# Nanobody swaps against a DUF3024 domain-containing protein

The target is a DUF3024 domain-containing protein from Pseudonocardiaceae.

Target sequence: MSPVPEFALRQVERWCAQKVPERMRDEIRVECKRRGRSLTIVERRAPSPLLGSDWTEQKVAQLRLGEDDVWSVMWADRNGRWRSYPEAPRAAQPVPLLEEIDSNPHGVFWG

Starting nanobody, numbered sequentially: QVQLQESGGGLVQAGGSLRLSCAASGNPSLYPLMGWYRQAPGKEREFVAAIFGNRPLNYADSVKGRFTISRDNAKNTVYLQMNSLKPEDTAVYYCASGGGDYWGQGTQVTVSS

Folding the sequences together gives this model.
Amino acid sequence: MSPVPEFALRQVERWCAQKVPERMRDEIRVECKRRGRSLTIVERRAPSPLLGSDWTEQKVAQLRLGEDDVWSVMWADRNGRWRSYPEAPRAAQPVPLLEEIDSNPHGVFWG
Amino acid sequence: QVQLQESGGGLVQAGGSLRLSCAASGNPSLYPLMGWYRQAPGKEREFVAAIFGNRPLNYADSVKGRFTISRDNAKNTVYLQMNSLKPEDTAVYYCASGGGDYWGQGTQVTVSS
């Protein structure tokens, strides 16, 4: 089974880069981590007296490409476990799911 | 298209409190980064506070310990709780999305001595 298409990976990476203005990249970043057929989106915050000595990492969402080449989205519960998104949206491309993460209508993305 | 609307401004005595609200309609690009800015007459607009996701990101030094930014996801609204207000806090307060792509029209806060 092939890894995610390069086009889809670049779409998600570009979306992540757009979440943080350049002037703030020394404080916070949004990053995409590919593992197999999953794209995991994380929020990272720079070290500070409050946050500790290393960049933090918090799960935002995970996009999964199924065996049928249809994308779905998962959210992370407070224990860091991936859970099915309430409306279980499915899409042929990442963009509709990225728009759902942007709108965040059920408040489950972004921690 | 996203529209941002501030409310909660007004006239208050020094030492008093106000809570500003920023409600969004249309495209919900309020996530992840929202900020509050202010502009006093004759001055440049200055940063006040930012929230990223569901947690505060940073505050201007002049407001630390007095102002608190927060978000209510159910209402698609970001708040600025302003306590221990000083005459120097008098300004028009604006909320703005992420990179400054969308701004509200502003709400006047006037703090009398």

All structures and binding changes here are computed predictions, not experimental observations.

## CDR1 and position 55 of CDR2

Problem: The binder's P28, in CDR1, rests against the target's S103. Is P28I predicted to weaken or strengthen the grip?

Solution: It weakens the predicted grip greatly, so the starting design remains the baseline. Isoleucine finds no steady partner. Although other contacts form, the binder's P32 leaves the target's W110, and its N54 loses a hydrogen bond to the target's G111 backbone. Proline's rigid ring may help shape the loop.

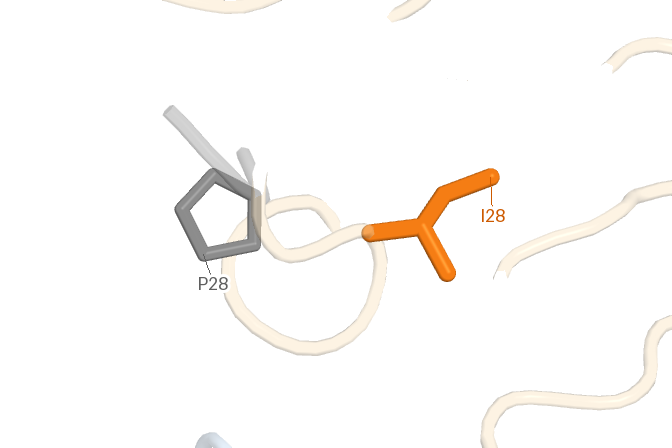
P28I, with the old binder laid onto the new pose, the old side chain gray and the new one orange; target residues, blue in close-ups, are too distant to be drawn here. Throughout, dashed lines are the polar contacts of just the one model drawn; the text counts only contacts that most of the models share.

Problem: In CDR2, R55 forms a salt bridge with the target's E43, hydrogen-bonds to its Q58 and lies against its like-charged R45. Would you expect R55S to loosen the binder's hold?

Solution: Yes, the modelled hold loosens, and the baseline stays. Serine keeps only a backbone hydrogen bond to the target's R45. Arginine's reach and pairing with E43 apparently outweigh any repulsion from R45.

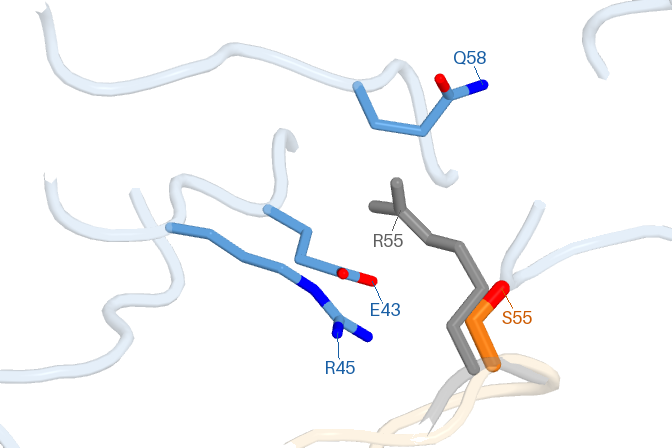
R55S with the target's E43, R45 and Q58.

Problem: Consider Y31I, which replaces a CDR1 tyrosine lying against the target's N104 and W110. Does it raise, lower or preserve predicted binding?

Solution: It lowers predicted binding and is set aside. Isoleucine makes no lasting contact, and the binder's R55 loses its hydrogen bond to the target's Q58. The shorter, branched side chain probably cannot cover the surface that the flat ring reaches.

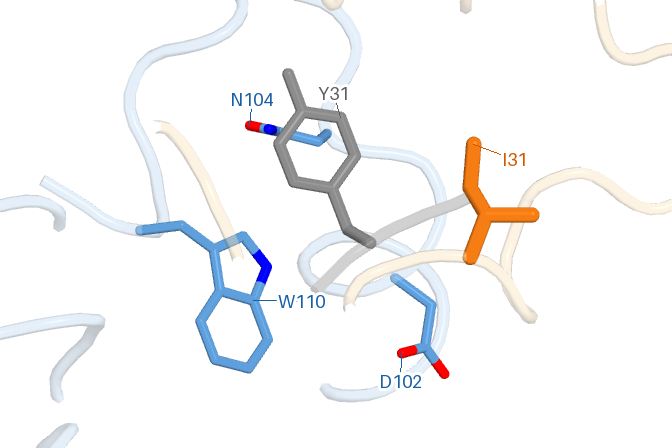
Y31I with the target's D102, N104 and W110.

Problem: The next CDR1 residue, P32, sits against the target's K19 and W110. Does P32L weaken or strengthen the computed grip?

Solution: It strengthens the computed grip, and this mutant becomes the baseline. Leucine keeps both partners. The binder's N54 gains hydrogen bonds to the backbone of the target's G107 and W110, and its P28 reaches the target's D102, though R55 loses its hydrogen bond to the target's Q58. A nonpolar side chain more flexible than proline may let the loops settle more snugly around the tryptophan.

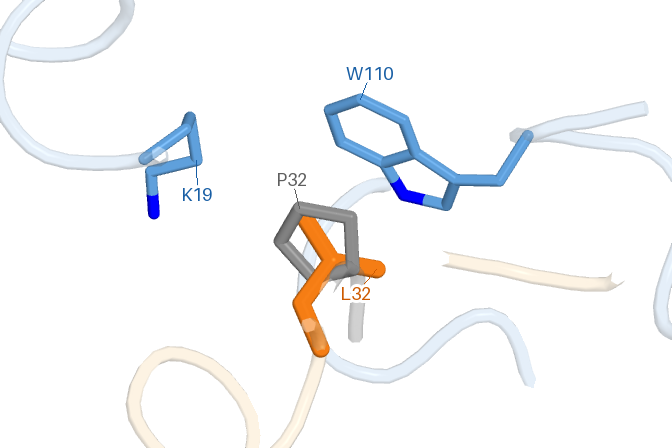
P32L with the target's K19 and W110.

Problem: In the new baseline, L33 of CDR1 touches the target's P21. Would you expect L33F to loosen the hold?

Solution: No, the predicted hold is essentially unchanged, and leucine stays. Phenylalanine touches the target's P21 and M24, but the binder's L32 loses the target's K19. This nonpolar patch seems to accept either residue, with one contact perhaps traded for another.

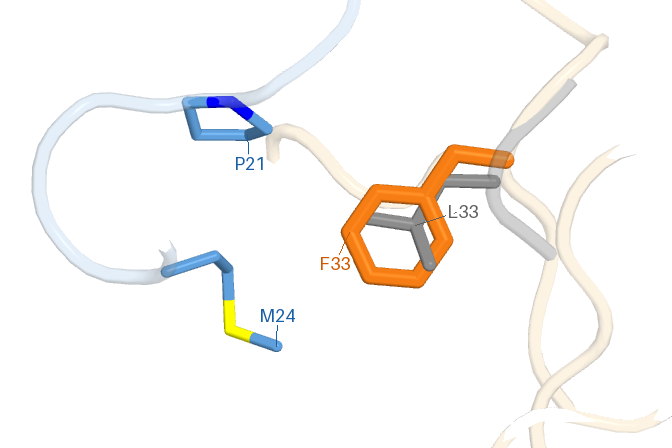
L33F with the target's P21 and M24.

## CDR2 and the surface around the target's W110

Problem: Consider L57P, at a CDR2 leucine nestled against the target's I28 and R45. Does it raise, lower or preserve modelled binding?

Solution: It lowers modelled binding sharply and is dropped. The mutant cannot be placed on the target with confidence, so its contacts are unknown. Proline may both remove leucine's packing and strain the backbone beside the binder's P56.

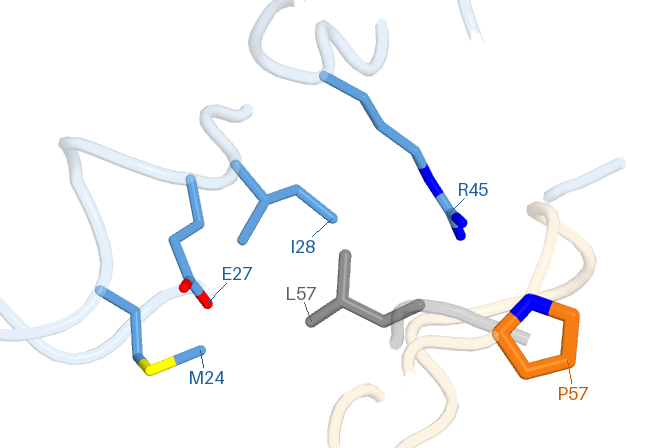
L57P, laid onto the earlier design's pose, with the target's M24, E27, I28 and R45.

Problem: The baseline's R55 still pairs with the target's E43 and leans on its R45 and Q58. Is R55P predicted to weaken or strengthen the grip?

Solution: It weakens the predicted grip greatly, so arginine stays. Proline keeps the backbone hydrogen bond and some packing with the target's R45 but, like serine, loses the salt bridge. The binder's N54 also loses its bond to the target's G107, and L57 slips off the target's R45. Proline probably distorts the loop as well as removing the charge.

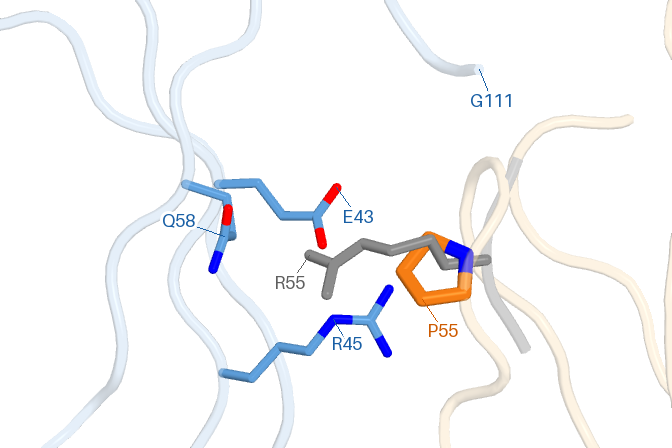
R55P with the target's E43, R45, Q58 and G111.

Problem: Back in CDR1, L32 lies against the target's K19 and W110. Would you expect L32F to loosen the hold?

Solution: Yes, the computed hold loosens greatly, and leucine is retained. Phenylalanine keeps the target's W110 but trades K19 for D102. The binder's N54 loses its packing on W110 and its hydrogen bonds to the backbone of the target's W110 and G111. The stiff, bulky ring may push this end of the target away from CDR2.

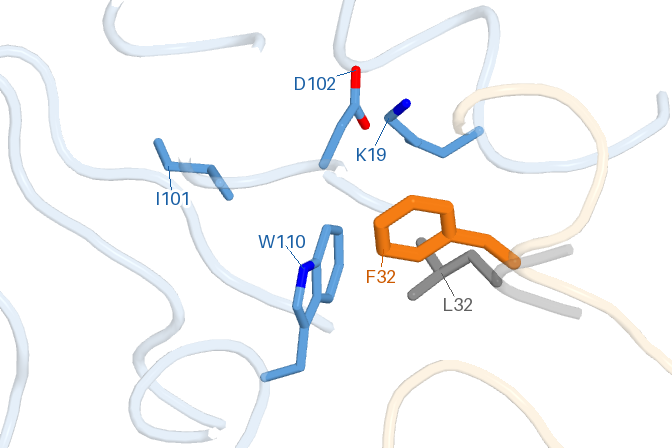
L32F with the target's K19, I101, D102 and W110.

Problem: Consider L57Q, again replacing the CDR2 leucine beside the target's I28 and R45. Does it raise, lower or preserve predicted binding?

Solution: It lowers predicted binding by a wide margin, leaving the baseline in place. Glutamine still touches the target's I28 and hydrogen-bonds to its R45, while the binder's S29 loses the target's D102. The new bond apparently does not repay the cost of putting a polar amide against a nonpolar surface.

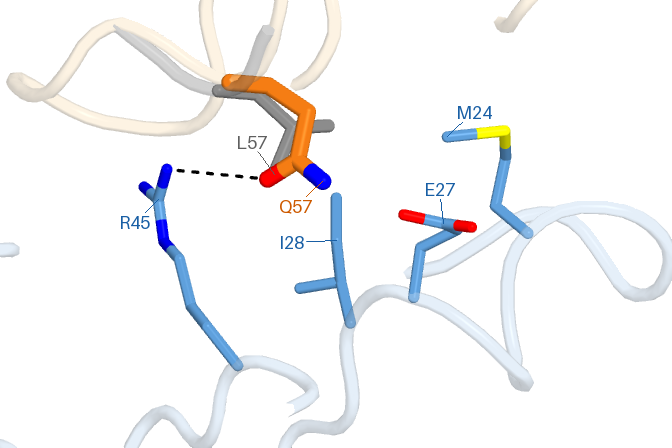
L57Q with the target's M24, E27, I28 and R45.

Problem: G53 in CDR2 only grazes the target's W110. Does G53F weaken or strengthen the modelled grip?

Solution: It weakens the modelled grip greatly and is not kept. No reliable arrangement of the complex emerges, so the reason is uncertain. There may be no room for a ring, or the loop may need a backbone shape that glycine adopts most easily.

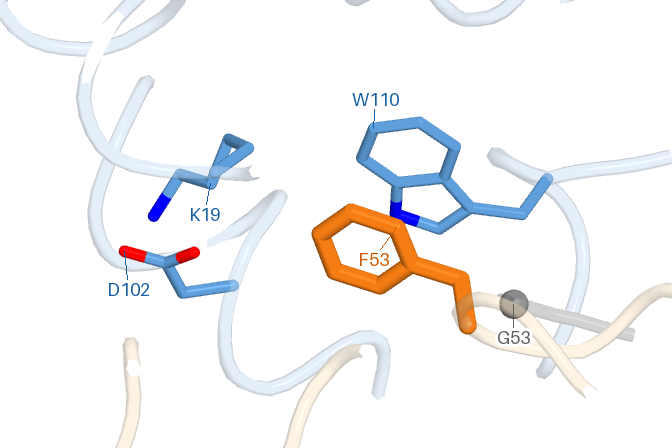
G53F with the target's K19, D102 and W110.

## CDR3 and the contacts at positions 32 and 57

Problem: G98 in CDR3 makes a backbone hydrogen bond to the target's R23. Would you expect G98R to loosen the hold?

Solution: No, it tightens the predicted hold, and this mutant, which also carries P32L, becomes the baseline. Arginine keeps that bond, lies against the target's P21 and hydrogen-bonds to the backbone of its Q18. The binder's L33 also regains the target's M24. The long side chain probably uses surface that glycine leaves bare, with its stem packing and its tip donating the hydrogen bond.

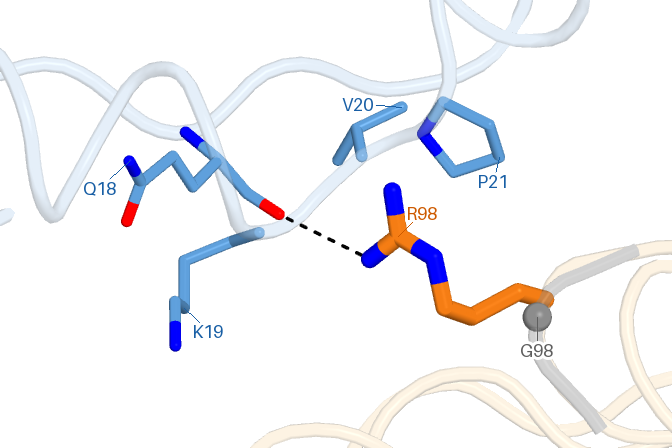
G98R with the target's Q18, K19, V20 and P21.

Problem: Consider L32M, at the CDR1 leucine touching the target's K19 and W110. Does it raise, lower or preserve computed binding?

Solution: It preserves computed binding, and the baseline keeps leucine. Like phenylalanine, methionine touches the target's D102 and W110 and costs the binder's N54 its backbone-to-backbone bond with W110. That bond and the K19 contact therefore look dispensable. N54's other contacts survive this time, perhaps because methionine can bend where a ring cannot.

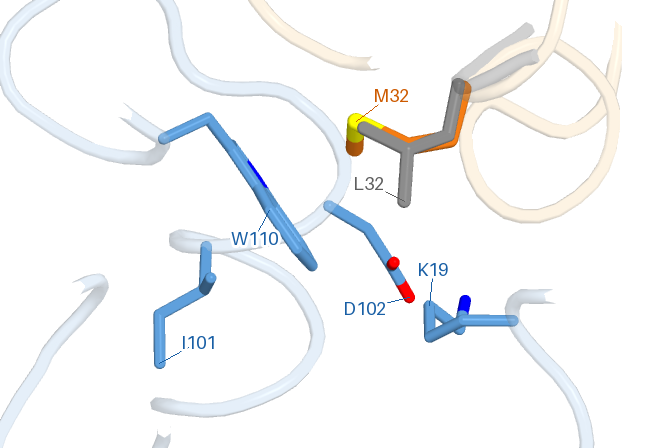
L32M with the target's K19, I101, D102 and W110.

Problem: L57 in CDR2 still covers the target's I28 and R45. Is L57S predicted to weaken or strengthen the grip?

Solution: It weakens the predicted grip and is set aside. Serine hardly reaches either partner. Together with the proline and glutamine mutants, this suggests a need for leucine's nonpolar bulk. The contacts do not explain why glutamine, tried on the previous baseline, costs more than serine.

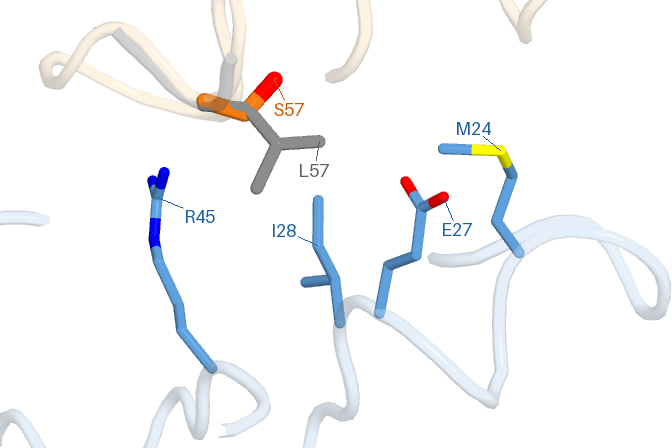
L57S with the target's M24, E27, I28 and R45.

Problem: G99 in CDR3 also hydrogen-bonds through its backbone to the target's R23. Would you expect G99D to loosen the hold?

Solution: No, the modelled hold is about the same, and glycine stays. Aspartate keeps the bond, touches the target's R23 and M24, and forms a salt bridge with R23. These additions bring no clear gain, possibly because pairing charges also means stripping water from them.

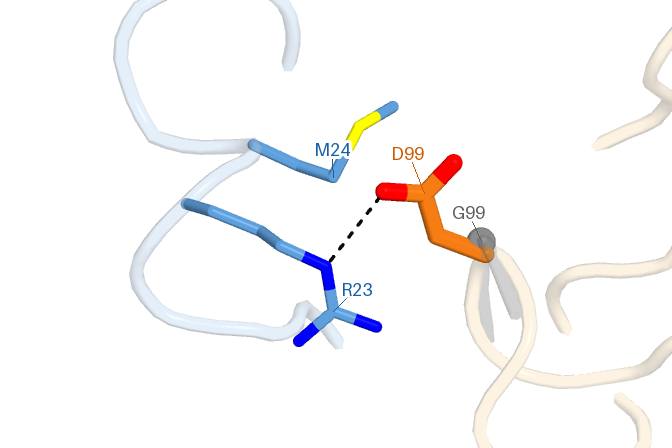
G99D with the target's R23 and M24.

## Position 29 of CDR1 and position 52 of CDR2

Problem: Consider S29A, at a CDR1 serine resting on the target's D102. Does it raise, lower or preserve predicted binding?

Solution: It preserves predicted binding, and the baseline is unchanged. Alanine only brushes the target's K19 and D102, which suggests that serine's hydroxyl contributes little.

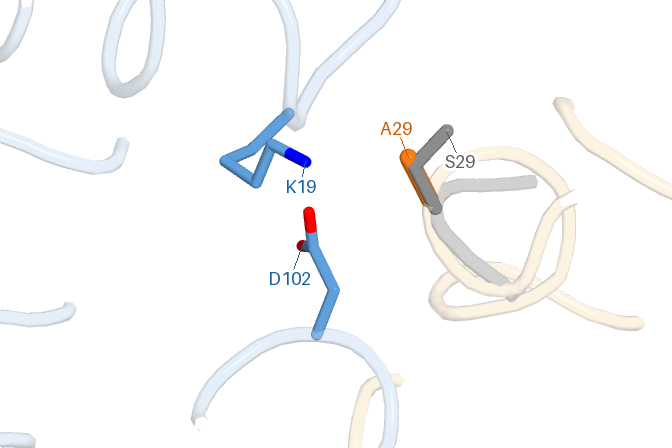
S29A with the target's K19 and D102.

Problem: F52 in CDR2 sits among the target's K19, V20, I28, V30, E43 and W110, with a backbone hydrogen bond to its R45. Does F52R weaken or strengthen the computed grip?

Solution: It weakens the computed grip greatly, so phenylalanine stays. The mutant has no trustworthy bound position. Arginine would probably bury a charge in a largely nonpolar pocket, a cost that the target's nearby E43 seems unable to offset.

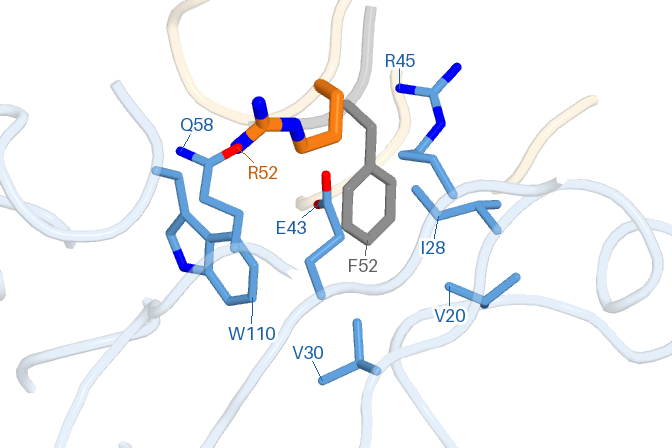
F52R with the target's V20, I28, V30, E43, R45, Q58 and W110.

## What this target wants

The best design carries P32L and G98R. It is predicted to bind far better than the starting nanobody, and its interface is modelled with confidence.

Final sequence: QVQLQESGGGLVQAGGSLRLSCAASGNPSLYLLMGWYRQAPGKEREFVAAIFGNRPLNYADSVKGRFTISRDNAKNTVYLQMNSLKPEDTAVYYCASRGGDYWGQGTQVTVSS

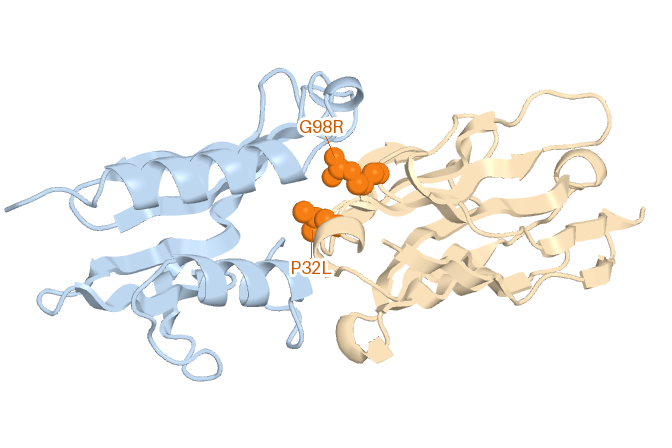
The final complex, with the target pale blue, the binder pale orange and the side chains that differ from the start as orange spheres.

The predictions favor a nonpolar center: the binder's F52 in the pocket lined by the target's V20, I28, V30 and W110, its L57 over the target's I28 and R45, and a flexible leucine or methionine at binder position 32 beside W110.

Around that center, they favor arginine at binder position 55 to pair with the target's E43, and at 98 to reach the target's Q18 backbone and P21. The binder's P28, Y31 and G53 each fare better than the one replacement tried, although Y31 makes no steady contact in the final model. The binder's N54 bonds to the target backbone between G107 and G111, and its D101 pairs with the target's R23, but neither is tested by a swap. Binder positions 29, 33 and 99 accept alanine, phenylalanine and aspartate respectively, without a predicted gain.

The predictions argue against a charge at binder position 52, an aromatic ring at 32 or 53, proline or serine at 55 or 57, and glutamine at 57. An added hydrogen bond or salt bridge does not by itself promise tighter predicted binding.